Nanobody mutations against Mini-ribonuclease 3

Target, Mini-ribonuclease 3 from Bacillota (possibly a single domain): MQKQEVLKIHPVTLAFVGDAVYSLYVREKLVKAGEDKPGVYQKAASAAVSARGQNELLKKIEPLFTEEEAEIFRRARNSRKNSKAKNATAAEYNRSTGVEAVVGYLYLTENFPRIEEILSFADISPEKTREEIAKIKEFKP

Starting nanobody: QVQLQESGGGLVQAGGSLRLSCAASGSISDFKRVGWYRQAPGKQREFVAISTAGDTNYAGSVKGRFTISRDNAKNTVYLQMNSLEPEDTAVYYCNVLLKNKEYWGQGTQVTVSA

The two are predicted to dock like this:
């Protein structure tokens, strides 16, 4: 799509697209890292695409946004004031919407190399996921 | 405004090495990101190596073979390319991010023959 068309799209709708693109990138990277059980892939993907997982990435990439990406991020972050995930703060959820809107914008403008660049900062490995699973099993509420 | 000039490209046999240089008109210590990107014929431009204040990151295809570095005194960014493969053939671009604006160089051709 043309840049001018995409900039007219509501930021939450950009995040709708970006959510799928982000998830696809994560899943592809997990499969390429090696063979694992389907349950490990599913848990690793869920952790990486969660609001908390996306906020960890955002700590590294937010300073690296271009002026245009920063504006898209801000608009999307500010557009969902009453949305709340039970396992994340409202701030974390709104920031994750922001990063997904940037990814959605880049996808719809066909800037796939920039998506690859941004998402290359994500720590997506089966080893880290197995460590997280082990921590959950140790916790006995 | 930042001006960038790449140099050091050329023709090299597979397995060989090259070092690319990118001279900047501004102080490179002020850049949030410095990086190398490449574009092969008929393909989109892709990142190769990125250096930030806290991280250095490489494309999977070049990791372990390429090294990005900086010389702040000379305002120059380098890309050391070892174990070159024909698939590394591309125009290589230097890029910097200053105050949320990207600046690109003109590019330098790298050709790796079998």
């Amino acid at each position: 799509m043309q840049k001018q068309e995409v900039l007219k799209i509501h930021p939450v709708t950009l995040a709708f697209v970006g959510d799928a693109v982000y998830s696809l990138y994560v899943r592809e990277k997990l499969v390429k890292a090696g063979e694992d059980k389907p349950g490990v892939y599913q848990k690793a993907a869920s952790a990486a695409v969660s609001a908390r997982g996306q906020n960890e990435l955002l700590k590294k990439i937010e300073p690296l946004f271009t002026e245009e990406e920063a504006e898209i991020f801000r608009r999307a972050r500010n557009s969902r004031k009453n949305s709340k995930a039970k396992n994340a703060t409202a701030a974390e959820y709104n920031r994750s919407t922001g990063v997904e809107a940037v990814v959605g914008y880049l996808y719809l403008t066909e800037n796939f190399p920039r998506i690859e660049e941004i998402l290359s900062f994500a720590d997506i490995s089966p080893e880290k996921t197995r460590e997280e699973i082990a921590k959950i099993k140790e916790f006995k509420p | 405004q930042v001006q960038l000039q790449e140099s050091g490209g050329g023709l090299v046999q597979a397995g060989g090495s090259l070092r690319l240089s990118c001279a900047a008109s501004g102080s490179i210590s002020d850049f949030k990101r410095v990086g190398w990107y490449r574009q092969a014929p008929g393909k989109q431009r892709e990142f190769v190596a990125i250096s930030t204040a806290g991280d250095t990151n490489y494309a999977g295809s070049v990791k372990g073979r390429f090294t990005i570095s900086r010389d702040n005194a000379k305002n120059t960014v380098y890309l050391q390319m070892n174990s070159l493969e024909p698939e590394d053939t591309a125009v290589y671009y230097c890029n910097v991010l200053l105050k949320n604006k990207e600046y690109w160089g003109q590019g330098t051709q790298v050709t790796v023959s079998a």

The site is largely helical and spans two stretches of the target. One presents Leu64, Phe65, Thr66 and Glu67, mainly to the nanobody's CDR3. The other, including Arg114, Glu117, Ser120 and Phe121, meets CDR1, CDR2 and framework residues such as Tyr37 and Phe47. Numbering is sequential along each chain and follows no antibody scheme.

Every structure and binding effect here is a computer prediction, not a measurement. Each step mutates the parent, meaning the best nanobody so far, and is compared with it.

1. N100S. Asn100 in CDR3 lies against target Thr66 and Glu67 and hydrogen-bonds to the backbone of Phe65. The variant is level with the parent by the score, and Asn stays. Serine gives up the Phe65 bond and the Thr66 contact but keeps a backbone-to-backbone hydrogen bond with Glu67, which suggests that the asparagine side chain adds little.

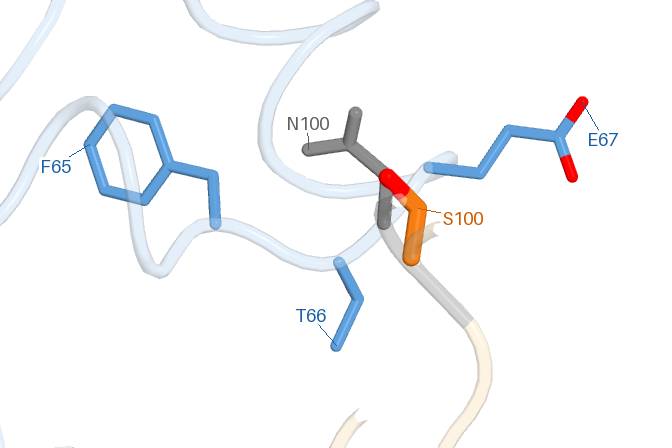
N100S beside target Phe65, Thr66 and Glu67, with the old side chain gray, the new one orange and target residues blue. Only one of the repeated predictions is pictured each time, with dashes for its possible hydrogen bonds; only those that persist from model to model count as bonds in the text.

2. E102Q. Glu102, also in CDR3, rests on target Thr66. By the score the mutant is superior, and it becomes the parent. Glutamine keeps that contact, while nanobody Arg33 settles against target Glu117 and framework Gln44 loses touch with target Glu110 and Pro113. Removing a negative charge near an acidic stretch of the target plausibly explains the gain.

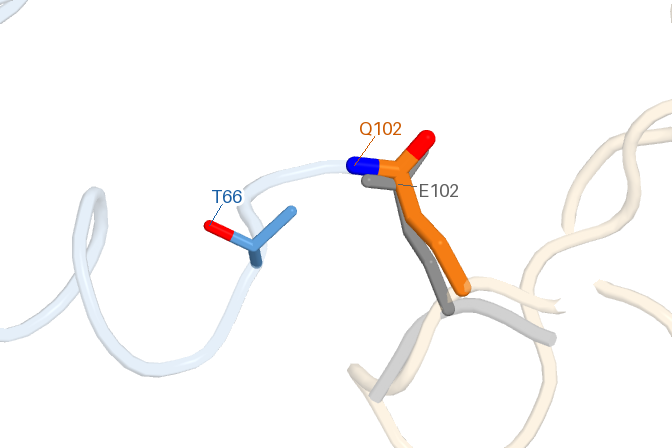
E102Q next to target Thr66.

3. R33E + I50K. Arg33 in CDR1 forms a salt bridge with target Glu117, close to the like-charged Arg114, and Ile50 in CDR2 covers Glu117 and Phe121. The pair is far inferior by the score and is dropped. No reliable binding arrangement is predicted. Glutamate could repel Glu117 and lysine could bury a charge against Phe121, but the two effects cannot be separated.

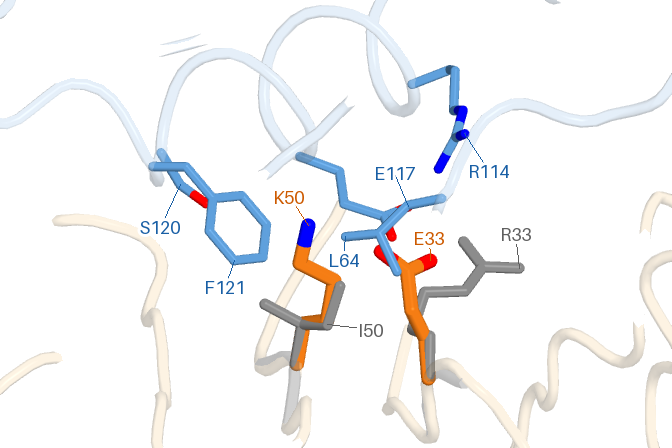
R33E + I50K laid onto the parent's pose, with target Leu64, Arg114, Glu117, Ser120 and Phe121.

4. N57F + L97P. Asn57 in CDR2 touches target Ser120, and Leu97 in CDR3 touches target Leu64. The score marks this variant as far inferior, so the parent stands. Its position on the target is uncertain. Proline may distort CDR3 and remove a hydrophobic contact, or phenylalanine may be too bulky beside Ser120.

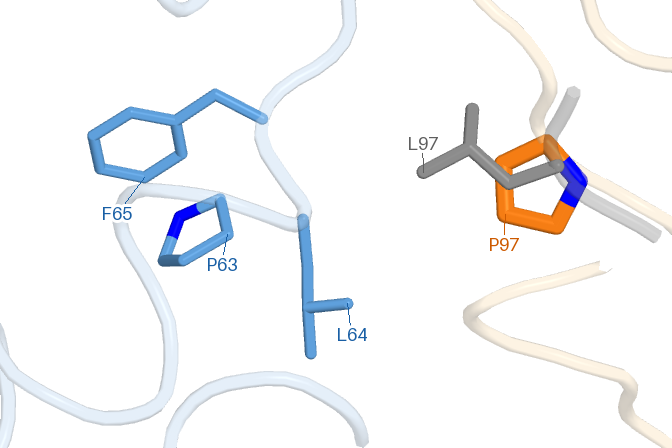
L97P laid onto the parent's pose, near target Pro63, Leu64 and Phe65.

5. R33Y. Arg33 pairs with target Glu117 while sitting near target Arg114. Tyrosine proves superior by the score and is carried forward. Its ring lies against Leu64 and Arg114, and it hydrogen-bonds to the latter; nanobody Leu97 also reaches target Thr66. These contacts, with relief from the neighbouring like charges, apparently outweigh the lost salt bridge.

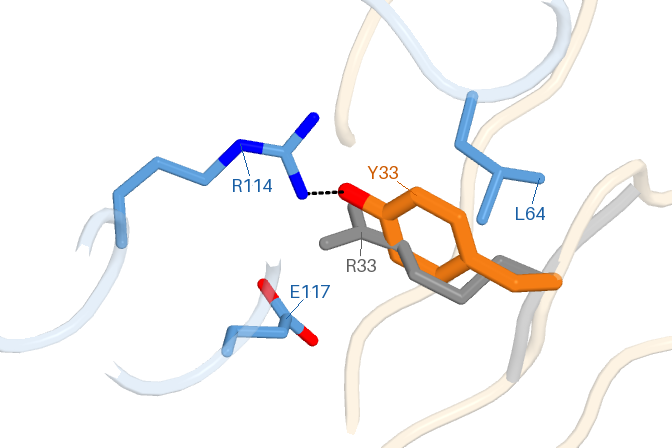
R33Y among target Leu64, Arg114 and Glu117.

6. N100R. Asn100 still bonds to the target backbone at Phe65 and Glu67 and leans on Thr66. The result is superior by the score, giving a new parent. Arginine preserves all these contacts and extends to target Ala70. A long, positive side chain probably suits a surface flanked by Glu62 and Glu67, although no salt bridge appears.

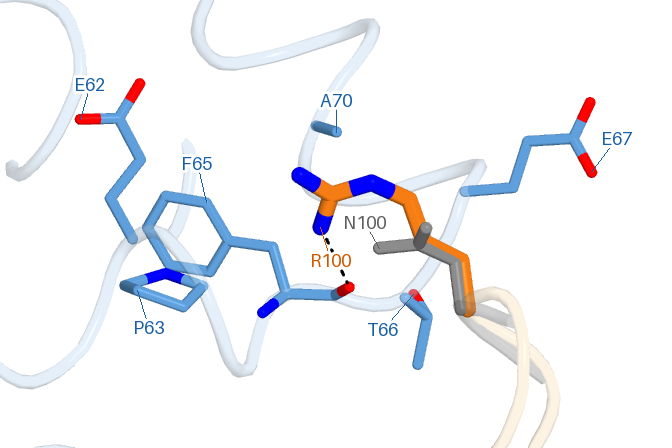
N100R with target Glu62, Pro63, Phe65, Thr66, Glu67 and Ala70.

7. R100F. Arg100 spans target Thr66, Glu67 and Ala70 and bonds to the Phe65 backbone. Phenylalanine is far inferior by the score and is discarded. It retains Thr66 and Glu67 but loses Ala70 and the Phe65 bond. A rigid, uncharged ring seems poorly matched to this acidic patch.

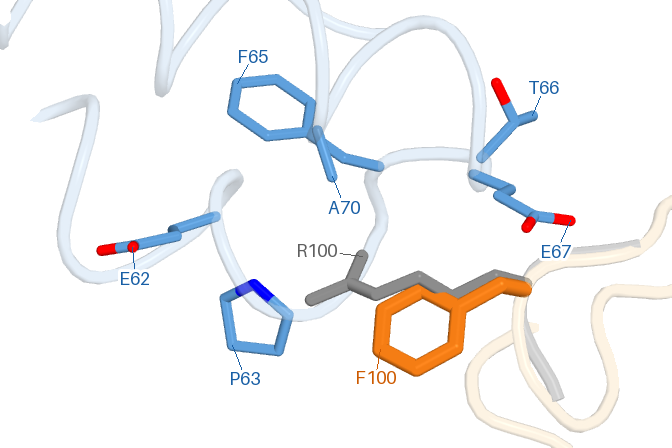
R100F with target Glu62, Pro63, Phe65, Thr66, Glu67 and Ala70.

8. Y33L. Tyr33 contacts target Leu64 and Arg114, with a hydrogen bond to the arginine. By the score the mutant is inferior, and Tyr remains. Leucine touches only Leu64, so hydrophobic contact alone appears insufficient without a polar partner on the target.

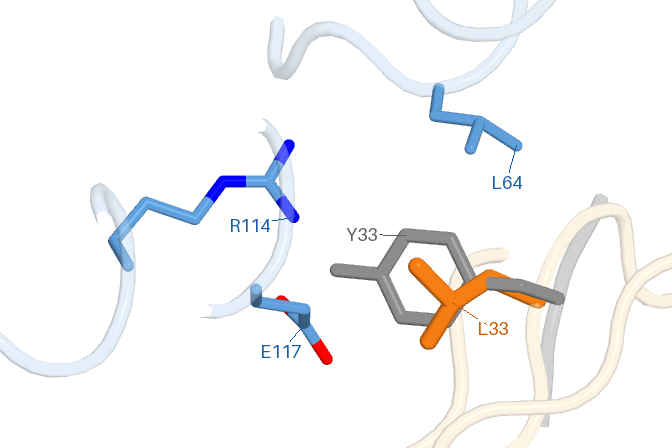
Y33L among target Leu64, Arg114 and Glu117.

9. D55L + N95F. Asp55 in CDR2 sits against target Phe121, while Asn95 in CDR3 only grazes target Glu117. Together the mutations are far inferior by the score, and neither is kept. Leu55 adds contact with target Lys60, Phe95 stays marginal, and nanobody Tyr33 gains a hydrogen bond to Glu117. These contacts do not explain the decline, though losing an acid near Lys60 may contribute.

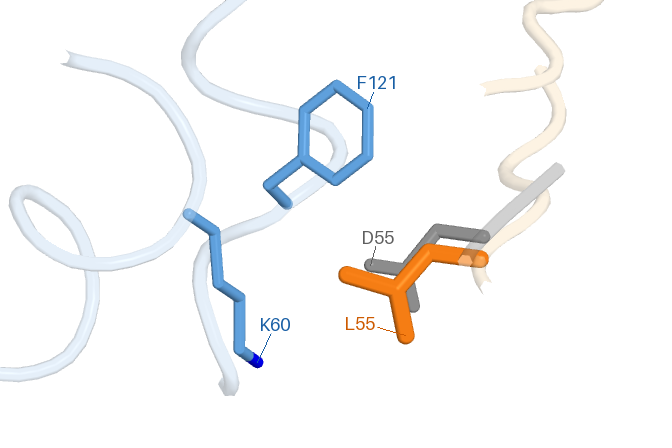
D55L beside target Lys60 and Phe121.

10. R100K. Arg100 holds the target's Phe65 backbone and lies along Thr66, Glu67 and Ala70. Lysine is comparable by the score, leaving the parent unchanged. Like phenylalanine, it loses Ala70 and the Phe65 bond, yet here there is no clear cost. Charge and flexibility therefore seem more important than those two contacts.

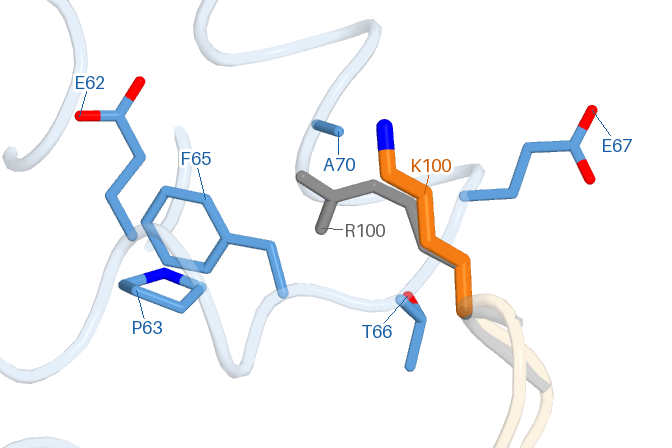
R100K with target Glu62, Pro63, Phe65, Thr66, Glu67 and Ala70.

11. D55W + N57T. Asp55 and Asn57 both meet target Phe121, and Asn57 also meets Ser120. This combination comes out far inferior by the score and is set aside. Trp55 reaches target Lys60 and Thr57 hydrogen-bonds to both the side chain and backbone of Ser120, while nanobody Tyr33 loses its packing against target Arg114. As in step 9, a hydrophobic residue replaces the acid at 55, but the accompanying mutation leaves the cause open.

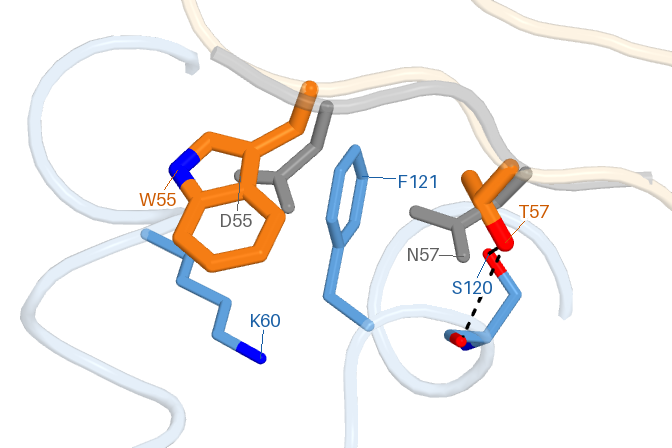
D55W + N57T with target Lys60, Ser120 and Phe121.

12. I50M. Ile50 rests on target Glu117 and Phe121. Methionine is inferior by the score, so Ile is retained. The same two target residues are contacted, but the surroundings shift: nanobody Phe47 leaves Ser120, Asn57 hydrogen-bonds to it, and Gln44 meets target Phe112. The compact, branched isoleucine may simply fit better than a flexible chain.

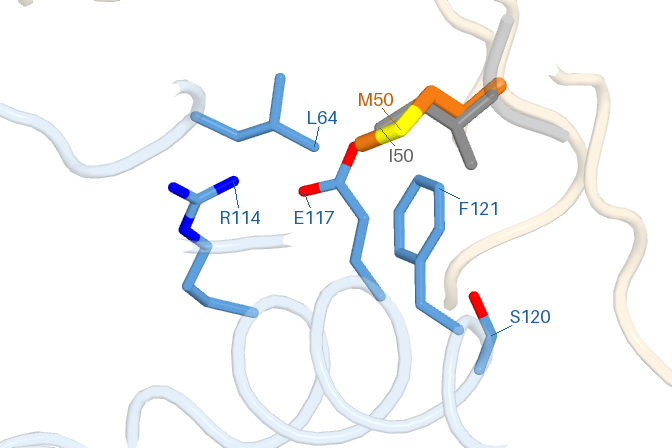
I50M with target Leu64, Arg114, Glu117, Ser120 and Phe121.

13. R100H. Arg100 runs from the target's Phe65 backbone across Thr66 and Glu67 to Ala70. The score rates histidine inferior, and Arg stays. Histidine misses Ala70 but keeps the Phe65 bond, which evidently is not enough. Being shorter and mostly neutral, it probably complements the acidic patch less well than arginine or lysine.

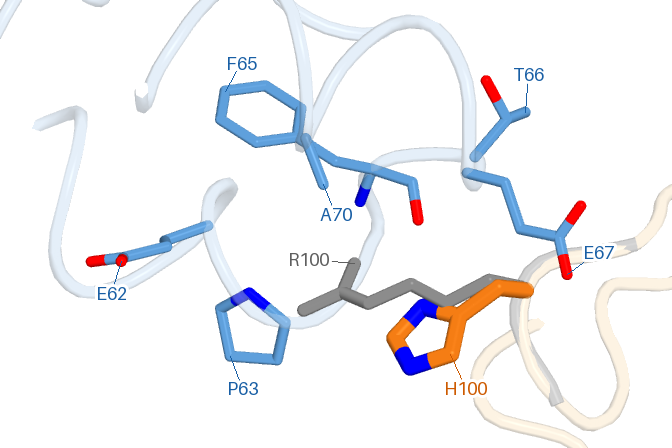
R100H with target Glu62, Pro63, Phe65, Thr66, Glu67 and Ala70.

14. Y33K + D55E. Tyr33 engages target Leu64 and Arg114, and Asp55 touches target Phe121. The double mutant is superior by the score and takes over as parent. Lys33 restores the salt bridge to target Glu117, despite the nearby Arg114. Glu55, one carbon longer than aspartate, forms a salt bridge with target Lys60 while keeping Phe121. Both pairings are plausible contributors, and neither can be credited alone.

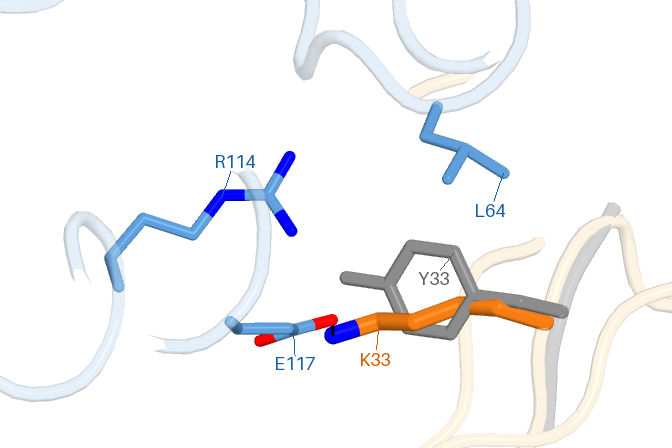
Y33K among target Leu64, Arg114 and Glu117.

15. E55R + N57D. Glu55 pairs with target Lys60 and touches Phe121, and Asn57 lies on target Ser120 and Phe121. By the score this variant is far inferior, and it goes no further. The prediction finds no dependable placement for it. Arginine would face the positive Lys60, and aspartate would put a charge beside the Phe121 ring; either could be responsible.

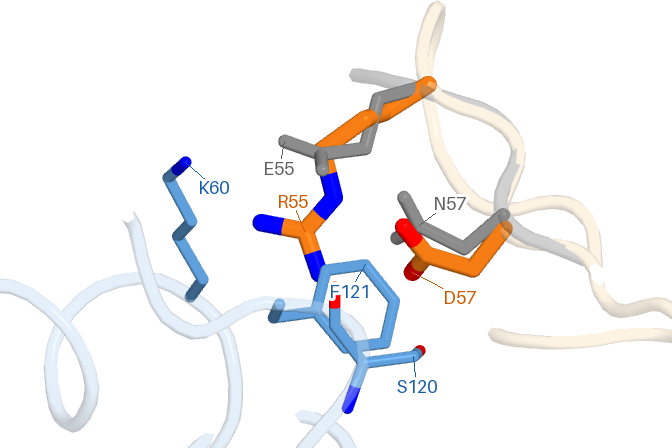
E55R + N57D laid onto the parent's pose, with target Lys60, Ser120 and Phe121.

16. K33N. Lys33 lies against target Glu117 and forms a salt bridge with it. Asparagine is inferior by the score, and Lys is kept. Like leucine earlier, it contacts only target Leu64. This suggests that position 33 needs enough reach to engage one of the target's charged residues.

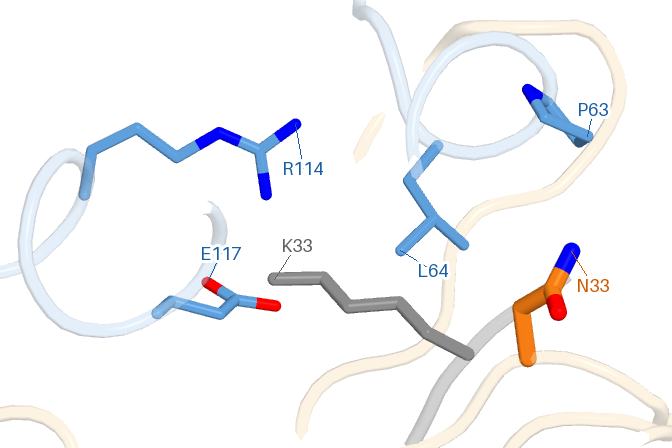
K33N with target Pro63, Leu64, Arg114 and Glu117.

The best design overall comes from step 14 and carries R33K + D55E + N100R + E102Q relative to the start. It is far superior to the starting nanobody by the score, and its interface is predicted with confidence.

Final nanobody: QVQLQESGGGLVQAGGSLRLSCAASGSISDFKKVGWYRQAPGKQREFVAISTAGETNYAGSVKGRFTISRDNAKNTVYLQMNSLEPEDTAVYYCNVLLKRKQYWGQGTQVTVSA

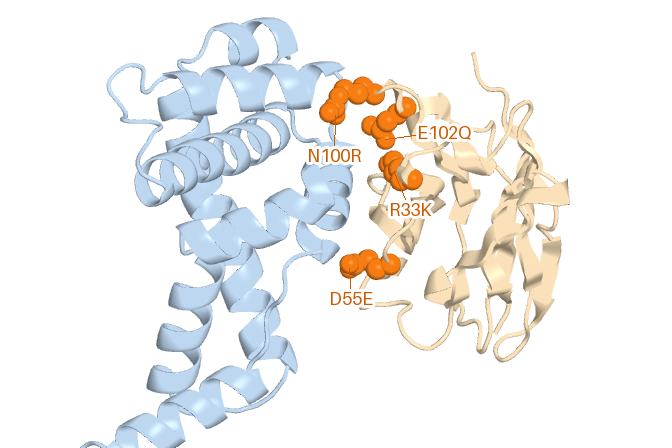
The final complex, with the target pale blue, the nanobody pale orange and the side chains that differ from the start as orange spheres.

Against this target, the predictions favor a partly hydrophobic centre with matched charges around it. Nanobody Ile50, Thr52 and Leu97 cover target Phe121 and Leu64, Asn57 meets Ser120 and Phe121, and framework Tyr37 and Phe47 sit on the helix bearing Glu117. Position 33 does best with a long side chain that has a polar tip: lysine to pair with target Glu117, or tyrosine to engage Arg114. The best design has glutamate at 55, facing target Lys60, although that mutation is only tested in combination. Along the target's acidic stretch around Glu67, the predictions favor arginine or lysine at 100 and neutral glutamine over glutamate at 102.

They disfavor leucine or asparagine at 33, methionine at 50, and phenylalanine or histidine at 100. Charge reversals at 33 or 55, hydrophobic residues at 55, substitutions at 57 and proline at 97 also merit caution, though each appears only in an unfavorable pair. Extra contacts alone do not ensure better predicted binding.